# Reading the interface between a minibinder and a NUDIX hydrolase

Our starting design is a helical minibinder of 66 residues, lying with its second and third helices against a NUDIX hydrolase from Sphingomonadaceae. Nobody has measured binding here; every structure and outcome is a computational prediction.

Here is the target: MQQVGALPYRIGPDGDVEVLLITSRGSGRWIIPKGNPIKGLKAHQVAAREAFEEAGISGNPSIRSLGRFYSVKQRAGQPEAETEITVYPLLVTEQFQDWPERPQRKRRWLSPIAASHLVEDAGLKRILQIFHLTVET

And here is the starting binder: LEEAYKKLLSKGYEKEARRVRLLMFIRSQIAAAEADDDGDEDNIASMKQIYEKYVAQIEAFLKRIQ

A model of the two together, with the target as the first chain:
């Protein structure tokens, strides 16, 4: 099972790099915006659409991904479901106060390192650490 | 940008040096988009505007600390 994710980033008010996380709808875990591929749209365009729908931001998605990670969802009485998520950085140019999933999602800007500590998925931690090394070191 | 990064670090301006690293990343994303036959011209132009704005801010900062 394959999905596309956005890693939204900006130069924050203090001049440092920040990334945006949102809460998952079910468990409330901190994740990045993500969704299924859409016929007729390139993957980075899908990432930008999901960032708007889920996190209320828009901007410039990168055509190159940072990498992929696997997310495993386990539900009582069901086999593990594994989803591969390809992550596209997205340079944020606008943040909206109202957006489609606002009632269901929290969002939070954090440094890449702080974000890596907050997310639970080991693969997503690695993506955030790679981003940190690429843009902060 | 590479010389700017080294100068800022050597003078202890760590936040500004990190901003230069991000600008290097943005520059590489612009180059990747320009190399792609299917590149989105409006997206590329938008990224360039942001890049140029922050490069100008770094240049102004370097001028002030001379």
């Amino acid at each position: 099972m394959q999905q596309v994710g956005a890693l939204p980033y900006r130069i924050g008010p203090d001049g440092d790099v920040e990334v945006l996380l949102i809460t998952s709808r079910g468990s409330g875990r901190w994740i990045i915006p993500k969704g299924n591929p859409i016929k007729g749209l390139k993957a980075h365009q899908v990432a930008a659409r999901e960032a708007f729908e889920e996190a209320g931001i828009s901007g410039n998605p990168s055509i190159r991904s940072l990498g992929r990670f696997y997310s495993v969802k386990q539900r009582a009485g069901q086999p593990e479901a594994e989803t591969e998520i390809t992550v596209y950085p997205l340079l944020v140019t606008e943040q909206f106060q109202d957006w489609p999933e606002r009632p269901q999602r929290k969002r939070r800007w954090l440094s890449p390192i702080a974000a890596s500590h907050l997310v639970e998925d080991a693969g997503l931690k690695r993506i955030l650490q790679i981003f940190h090394l690429t843009v902060e070191t | 940008l590479e010389e700017a990064y080294k100068k800022l670090l050597s003078k202890g301006y760590e936040k500004e040096a990190r901003r230069v690293r991000l600008l290097m990343f943005i520059r590489s994303q612009i180059a990747a988009a320009e190399a792609d036959d299917d590149g989105d011209e409006d997206n590329i132009a938008s990224m360039k505007q942001i890049y140029e704005k922050y490069v100008a801010q770094i240049e102004a900062f370097l001028k002030r600390i001379q």

On binder helix 2, L22 and F25 settle into a largely hydrophobic patch that includes the target's Y9, I11, V17, P89, F131 and V135. Nearby, binder R18 pairs with target D16. The loop that follows brings binder D38 to target K42, and helix 3 runs back past the target's N60, L91 and I11.

We make each variant from the best design so far, which we call the incumbent, and judge it against that design. Swaps always refer to the binder.

## 1. R18V

We begin on helix 2, where R18 forms a salt bridge with target D16 and leans against target E136. With valine in its place, the design ranks worse.

V18 still meets E136, but the salt bridge is gone, along with binder K15's contact with D16 and a backbone hydrogen bond between binder L22 and target V135. This acidic edge probably calls for a long, positive side chain, and we keep the arginine.

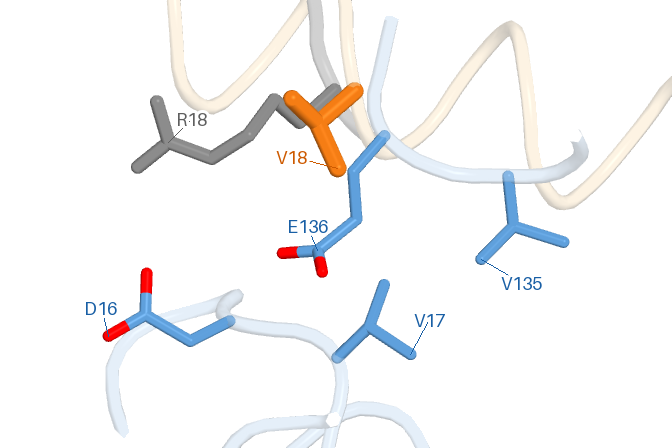
R18V beside target D16, V17, V135 and E136, with the old side chain in gray, the new one in orange and target residues in blue. Here and below, any dashes link polar atoms that lie close in one sampled model; the text goes by what most predictions agree on, which may be fewer bonds.

## 2. D36F/N43L

Now two polar residues become hydrophobic. D36, in the binder's loop, rests against target I63, while N43 on helix 3 hydrogen-bonds to target N60. The pair underperforms in silico and is dropped.

F36 spreads across target K42, H44 and I63, and L43 touches target G59. But neither binder position 43 nor S46 now hydrogen-bonds to N60. Those lost bonds may outweigh the added packing, though we cannot separate the swaps.

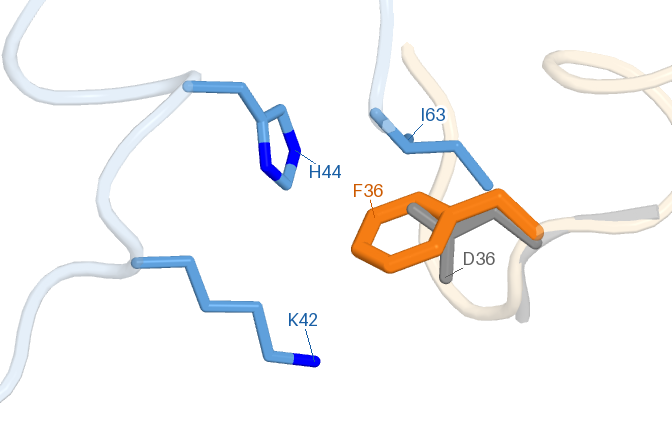
D36F near target K42, H44 and I63, with the old binder superimposed on the new pose.

## 3. Y5R

Over on helix 1, Y5 only grazes target T137. Swapping it for arginine is expected to enhance affinity, so this variant becomes the incumbent.

R5 has no steady partner on the target, although binder R21 gains a contact with target E136. The contacts do little to explain the result. Extra positive charge near an acidic part of the target is one possibility.

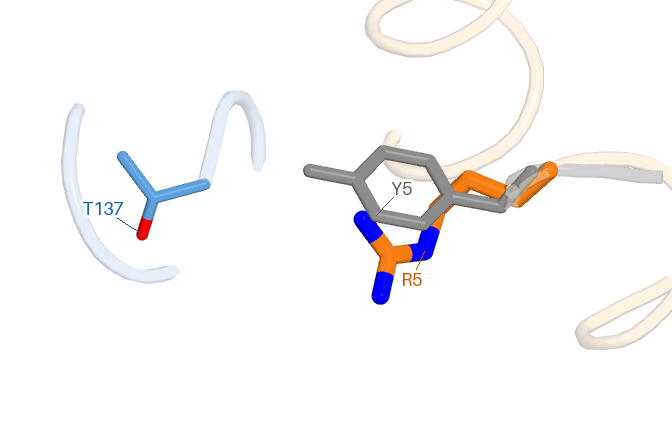
Y5R, shown with target T137.

## 4. Q29D

Q29, on helix 2, touches and hydrogen-bonds to target S62. We try aspartate, which is shorter and charged. The ranking is essentially unchanged, and the incumbent stays.

D29 holds on to S62 and adds a salt bridge with target R64, which also hydrogen-bonds to binder S28. Meanwhile, binder I26 loses touch with target Y9. The gains and the loss may simply cancel.

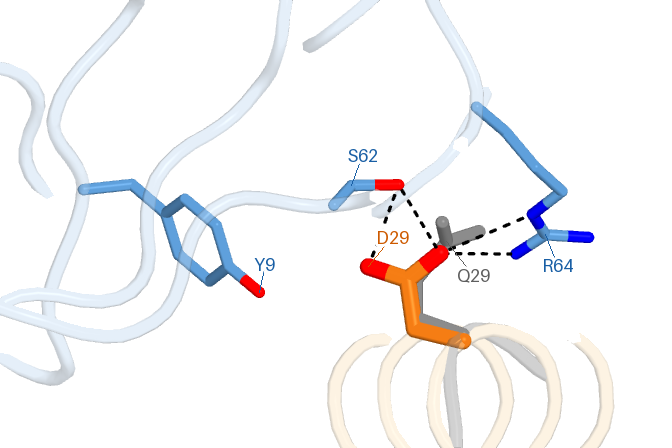
Q29D with target Y9, S62 and R64.

## 5. L22Y/I26W

Here both swaps put aromatic rings on helix 2. L22 nestles among target Y9, I11, V17 and V135, and I26 lies against target Y9 and L91. The variant ranks far worse, and we keep neither swap.

The binder is now modelled in a different pose. Y22 meets target F52, E53 and P100, hydrogen-bonding to E53, while W26 lies on target R49. The original patch probably cannot hold this much added bulk.

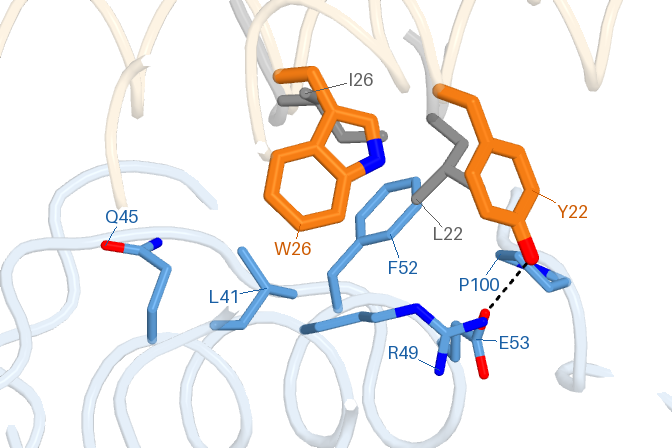
L22Y/I26W with target L41, Q45, R49, F52, E53 and P100, the old binder overlaid on the new pose.

## 6. S46A

On helix 3, S46 hydrogen-bonds to target N60, and alanine takes away just its hydroxyl. That is expected to reduce affinity, so the serine stays.

A46 hardly reaches N60. Farther off, binder D38 no longer rests against target K42, and the backbone bond from binder L22 to target V135 disappears. The hydroxyl may help seat the binder as a whole.

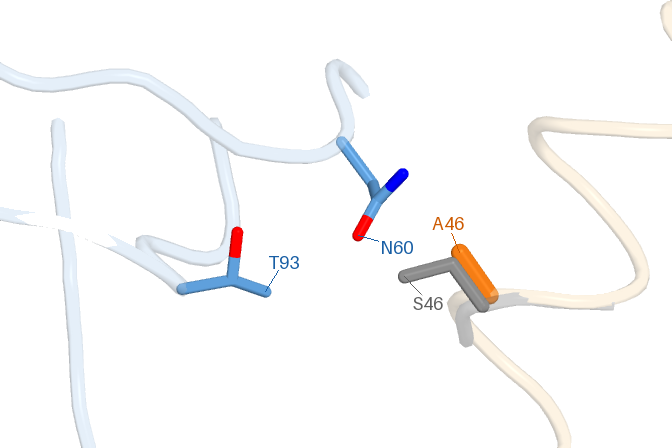
S46A alongside target N60 and T93.

## 7. R18E/I50V

We reverse the charge of R18, the partner of target D16 and E136, and shorten I50, which sits on helix 3 against target L91. The result is expected to be a much weaker binder and is set aside.

V50 still reaches L91, but E18 now touches target V17 instead of its old partners. Binder K15 picks up a salt bridge with D16, yet binder R21 and L22 lose their hydrogen bonds to the backbone of target T137 and V135. Charge repulsion is a likely cause, consistent with R18V, though I50V may contribute.

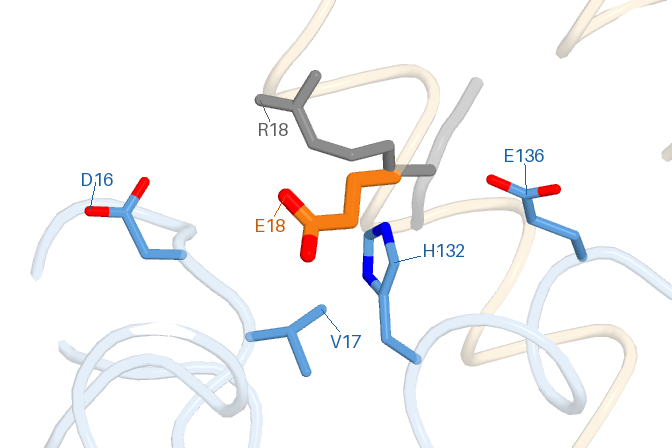
R18E among target D16, V17, H132 and E136.

## 8. M47E

M47 lies on helix 3 against target N60. Put glutamate there, and the design underperforms in silico, leaving the incumbent in place.

E47 still touches N60, but binder F25, Q29 and A32 lose packing with target P89, S62 and R64, respectively. Perhaps a charge is awkward in this partly covered spot and disturbs how helix 2 sits.

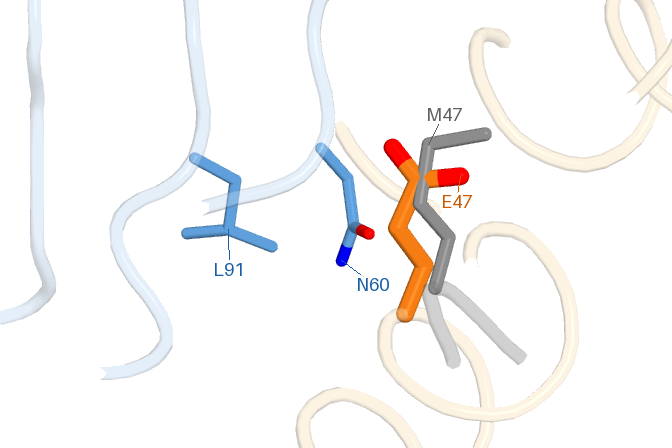
M47E next to target N60 and L91.

## 9. K15R

Near the start of helix 2, K15 contacts target D16. Arginine keeps the charge and changes the shape. It ranks about level with the incumbent, so we retain lysine.

R15 turns to target D14 and G15, hydrogen-bonding to the backbone of D14. This looks like an even trade at the rim of the interface.

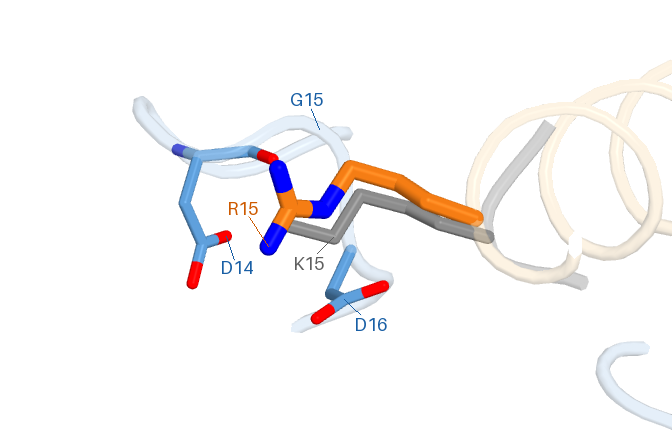
K15R with target D14, G15 and D16.

## 10. L22F/D38G

Phenylalanine replaces L22 amid target Y9, I11, V17 and V135, and glycine replaces D38, the loop's salt-bridge partner for target K42. Together they are expected to reduce affinity sharply, and neither goes forward.

F22 keeps the backbone bond to V135 and its other neighbors, but stops packing against V135. G38 hydrogen-bonds to K42 through its backbone, while binder D36 takes over the salt bridge. A poorly fitting ring, a looser loop or both could be responsible.

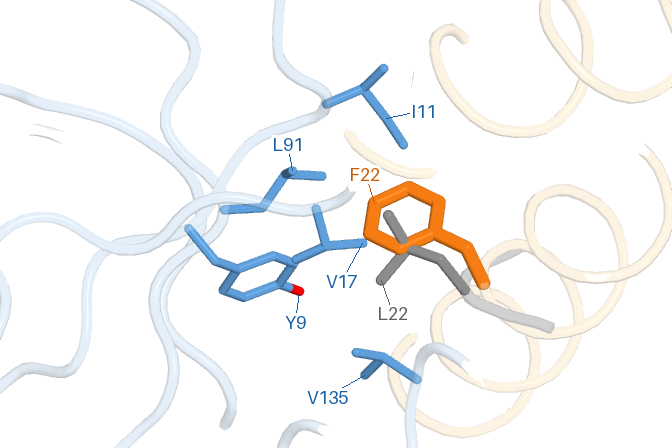
L22F among target Y9, I11, V17, L91 and V135.

## 11. N43S

In the incumbent, N43 on helix 3 touches target N60 and hydrogen-bonds both to it and to the backbone of target P61. We shorten it to serine. This variant outperforms the incumbent in silico and replaces it, so we now carry Y5R/N43S.

S43 keeps the hydrogen bond to N60 and adds nothing new, so the contacts alone do not explain the gain. A smaller polar residue may make that bond with less strain.

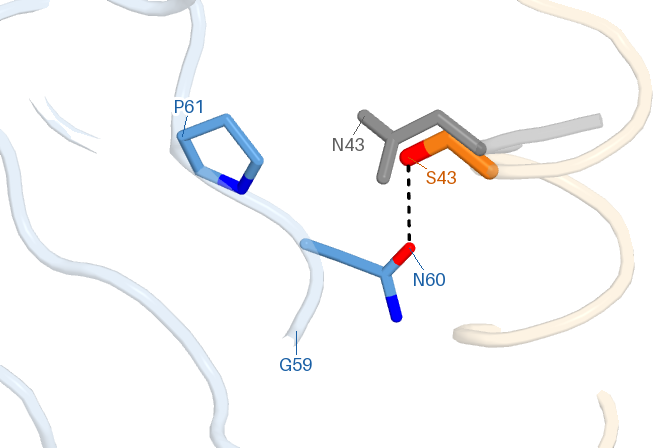
N43S beside target G59, N60 and P61.

## 12. L22F/I50S

This time phenylalanine replaces L22, the neighbor of target Y9, I11, V17 and V135, while serine replaces I50 against target L91. The design ranks far worse, and the incumbent stands.

No reliable pose emerges, so we have no new contacts to interpret. Both variants containing L22F fare badly, which casts suspicion on the ring, but removing the hydrophobic partner of L91 could matter too.

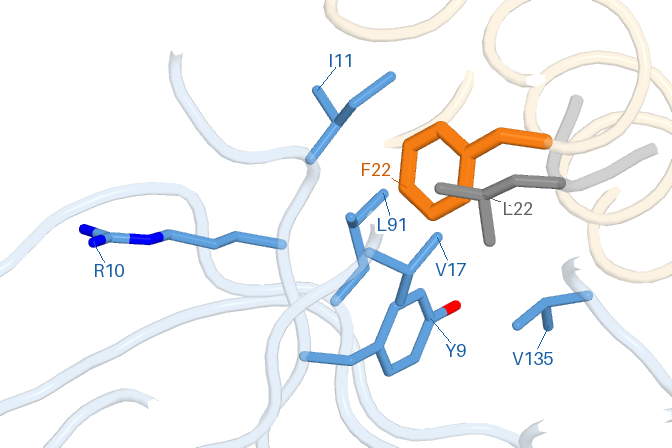
L22F with target Y9, R10, I11, V17, L91 and V135.

## 13. Q29D

With S43 now present, we return to Q29 and its hydrogen bond to target S62, again substituting aspartate. Predicted affinity is about the same, and glutamine remains.

As before, D29 keeps the bond and forms a salt bridge with target R64. Binder R18 gains one with target E136, while binder F25 loses contact with target F131. Surface salt bridges compete with water, which may be why these earn so little.

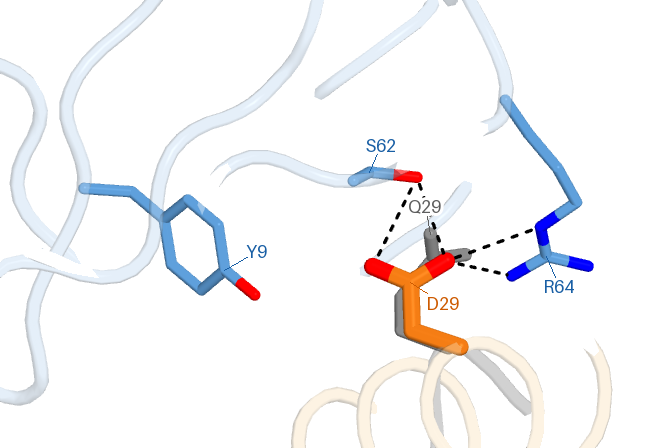
Q29D near target Y9, S62 and R64.

## 14. Y54H

Farther along helix 3, Y54 rests on target I11. Histidine offers a smaller, more polar ring. The two designs rank about equally, so the swap is not adopted here.

H54 still meets I11. Binder K15, I26 and M47 gain contacts with target D14, I11 and L91, respectively, and binder A32 loses target R64. Either ring seems able to cover this spot.

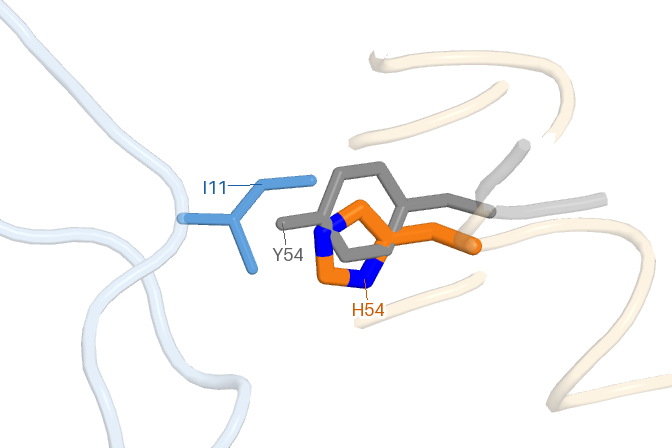
Y54H against target I11.

## 15. R5V

Back on helix 1, the incumbent's R5 just brushes target T137. With valine there, the design is expected to be a weaker binder, and we keep arginine.

V5 makes no lasting target contact. Binder R21 loses its hydrogen bond to the backbone of target T134 and its contact with target V135, and binder L22 loses its backbone bond to V135. As with Y5R, the effect appears indirect, perhaps acting through charge or through support for helix 2.

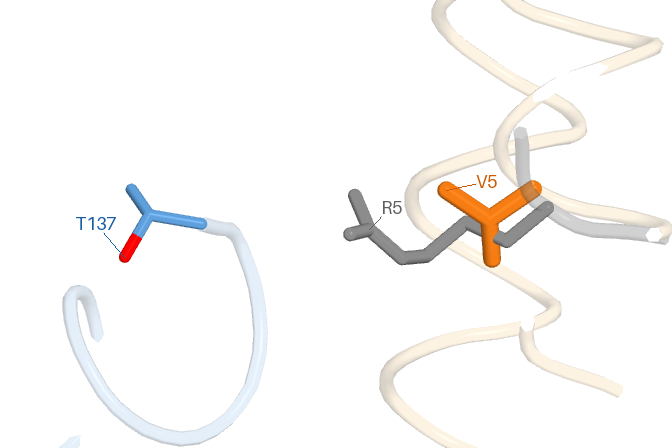
R5V, shown with target T137.

## 16. D36S/Y54H

We put serine at D36, the loop residue against target I63, together with histidine at Y54, against target I11. The combination ranks better and becomes the incumbent.

S36 scarcely reaches I63, and H54 stays on I11. Since Y54H alone makes little difference to the same incumbent, the gain probably depends on D36S, by itself or together with the histidine. The contacts offer no clear reason, though shedding a charge from a very acidic loop might help.

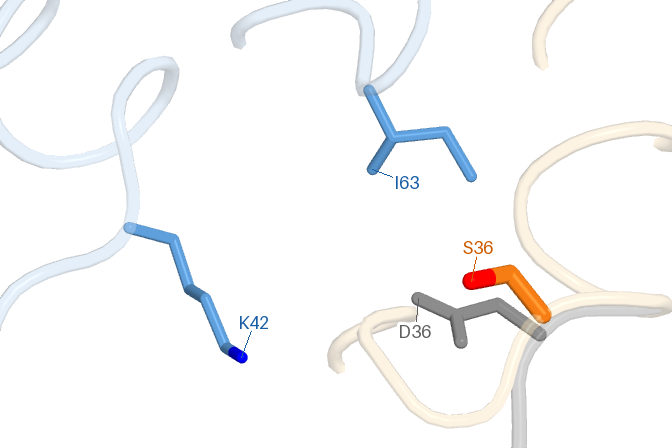
D36S with target K42 and I63.

## What this target wants from a binder

The best design overall carries Y5R/D36S/N43S/Y54H. It ranks far better than the start, and its interface is predicted with confidence.

Its sequence is: LEEARKKLLSKGYEKEARRVRLLMFIRSQIAAAEASDDGDEDSIASMKQIYEKHVAQIEAFLKRIQ

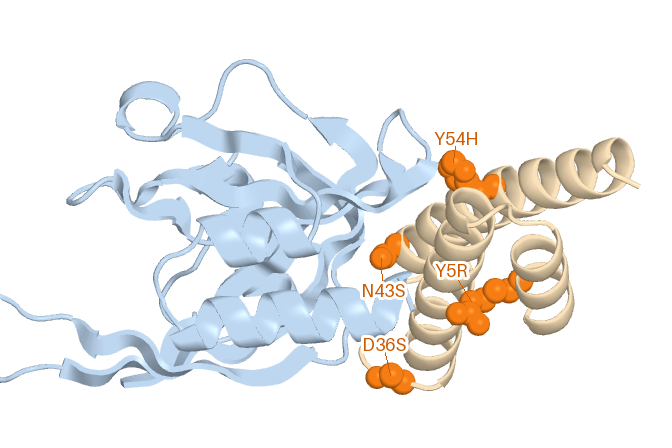
The whole final complex, with the target in pale blue, the binder in pale orange and side chains that differ from the start as orange spheres.

So what do the predictions favor? At the center, they favor a hydrophobic face, with binder L22, F25, I26 and I50 covering the patch around target Y9, I11, L91 and V135. Leucine looks the safest choice at binder position 22. Every variant with a ring there ranks far worse, as does every variant that shrinks I50, although each carries a second swap. Losing the backbone bond between binder L22 and target V135 also repeatedly accompanies a worse ranking.

Around that center, they favor arginine at binder position 18, facing target D16, and at position 5, despite its slight contact. Binder R21, never varied, holds the backbone at the target's C-terminal end. Facing target N60, the preferred binder residues are small hydrogen-bonding serines at 43 and 46, with methionine over glutamate at 47. In the loop, the best design has serine at 36 and keeps D38 paired with target K42.

Binder positions 15, 29 and 54 tolerate the alternatives we have seen. The predictions advise against crowding the central patch, removing or reversing the charge that faces target D16, and giving up the hydrogen bonds to target N60.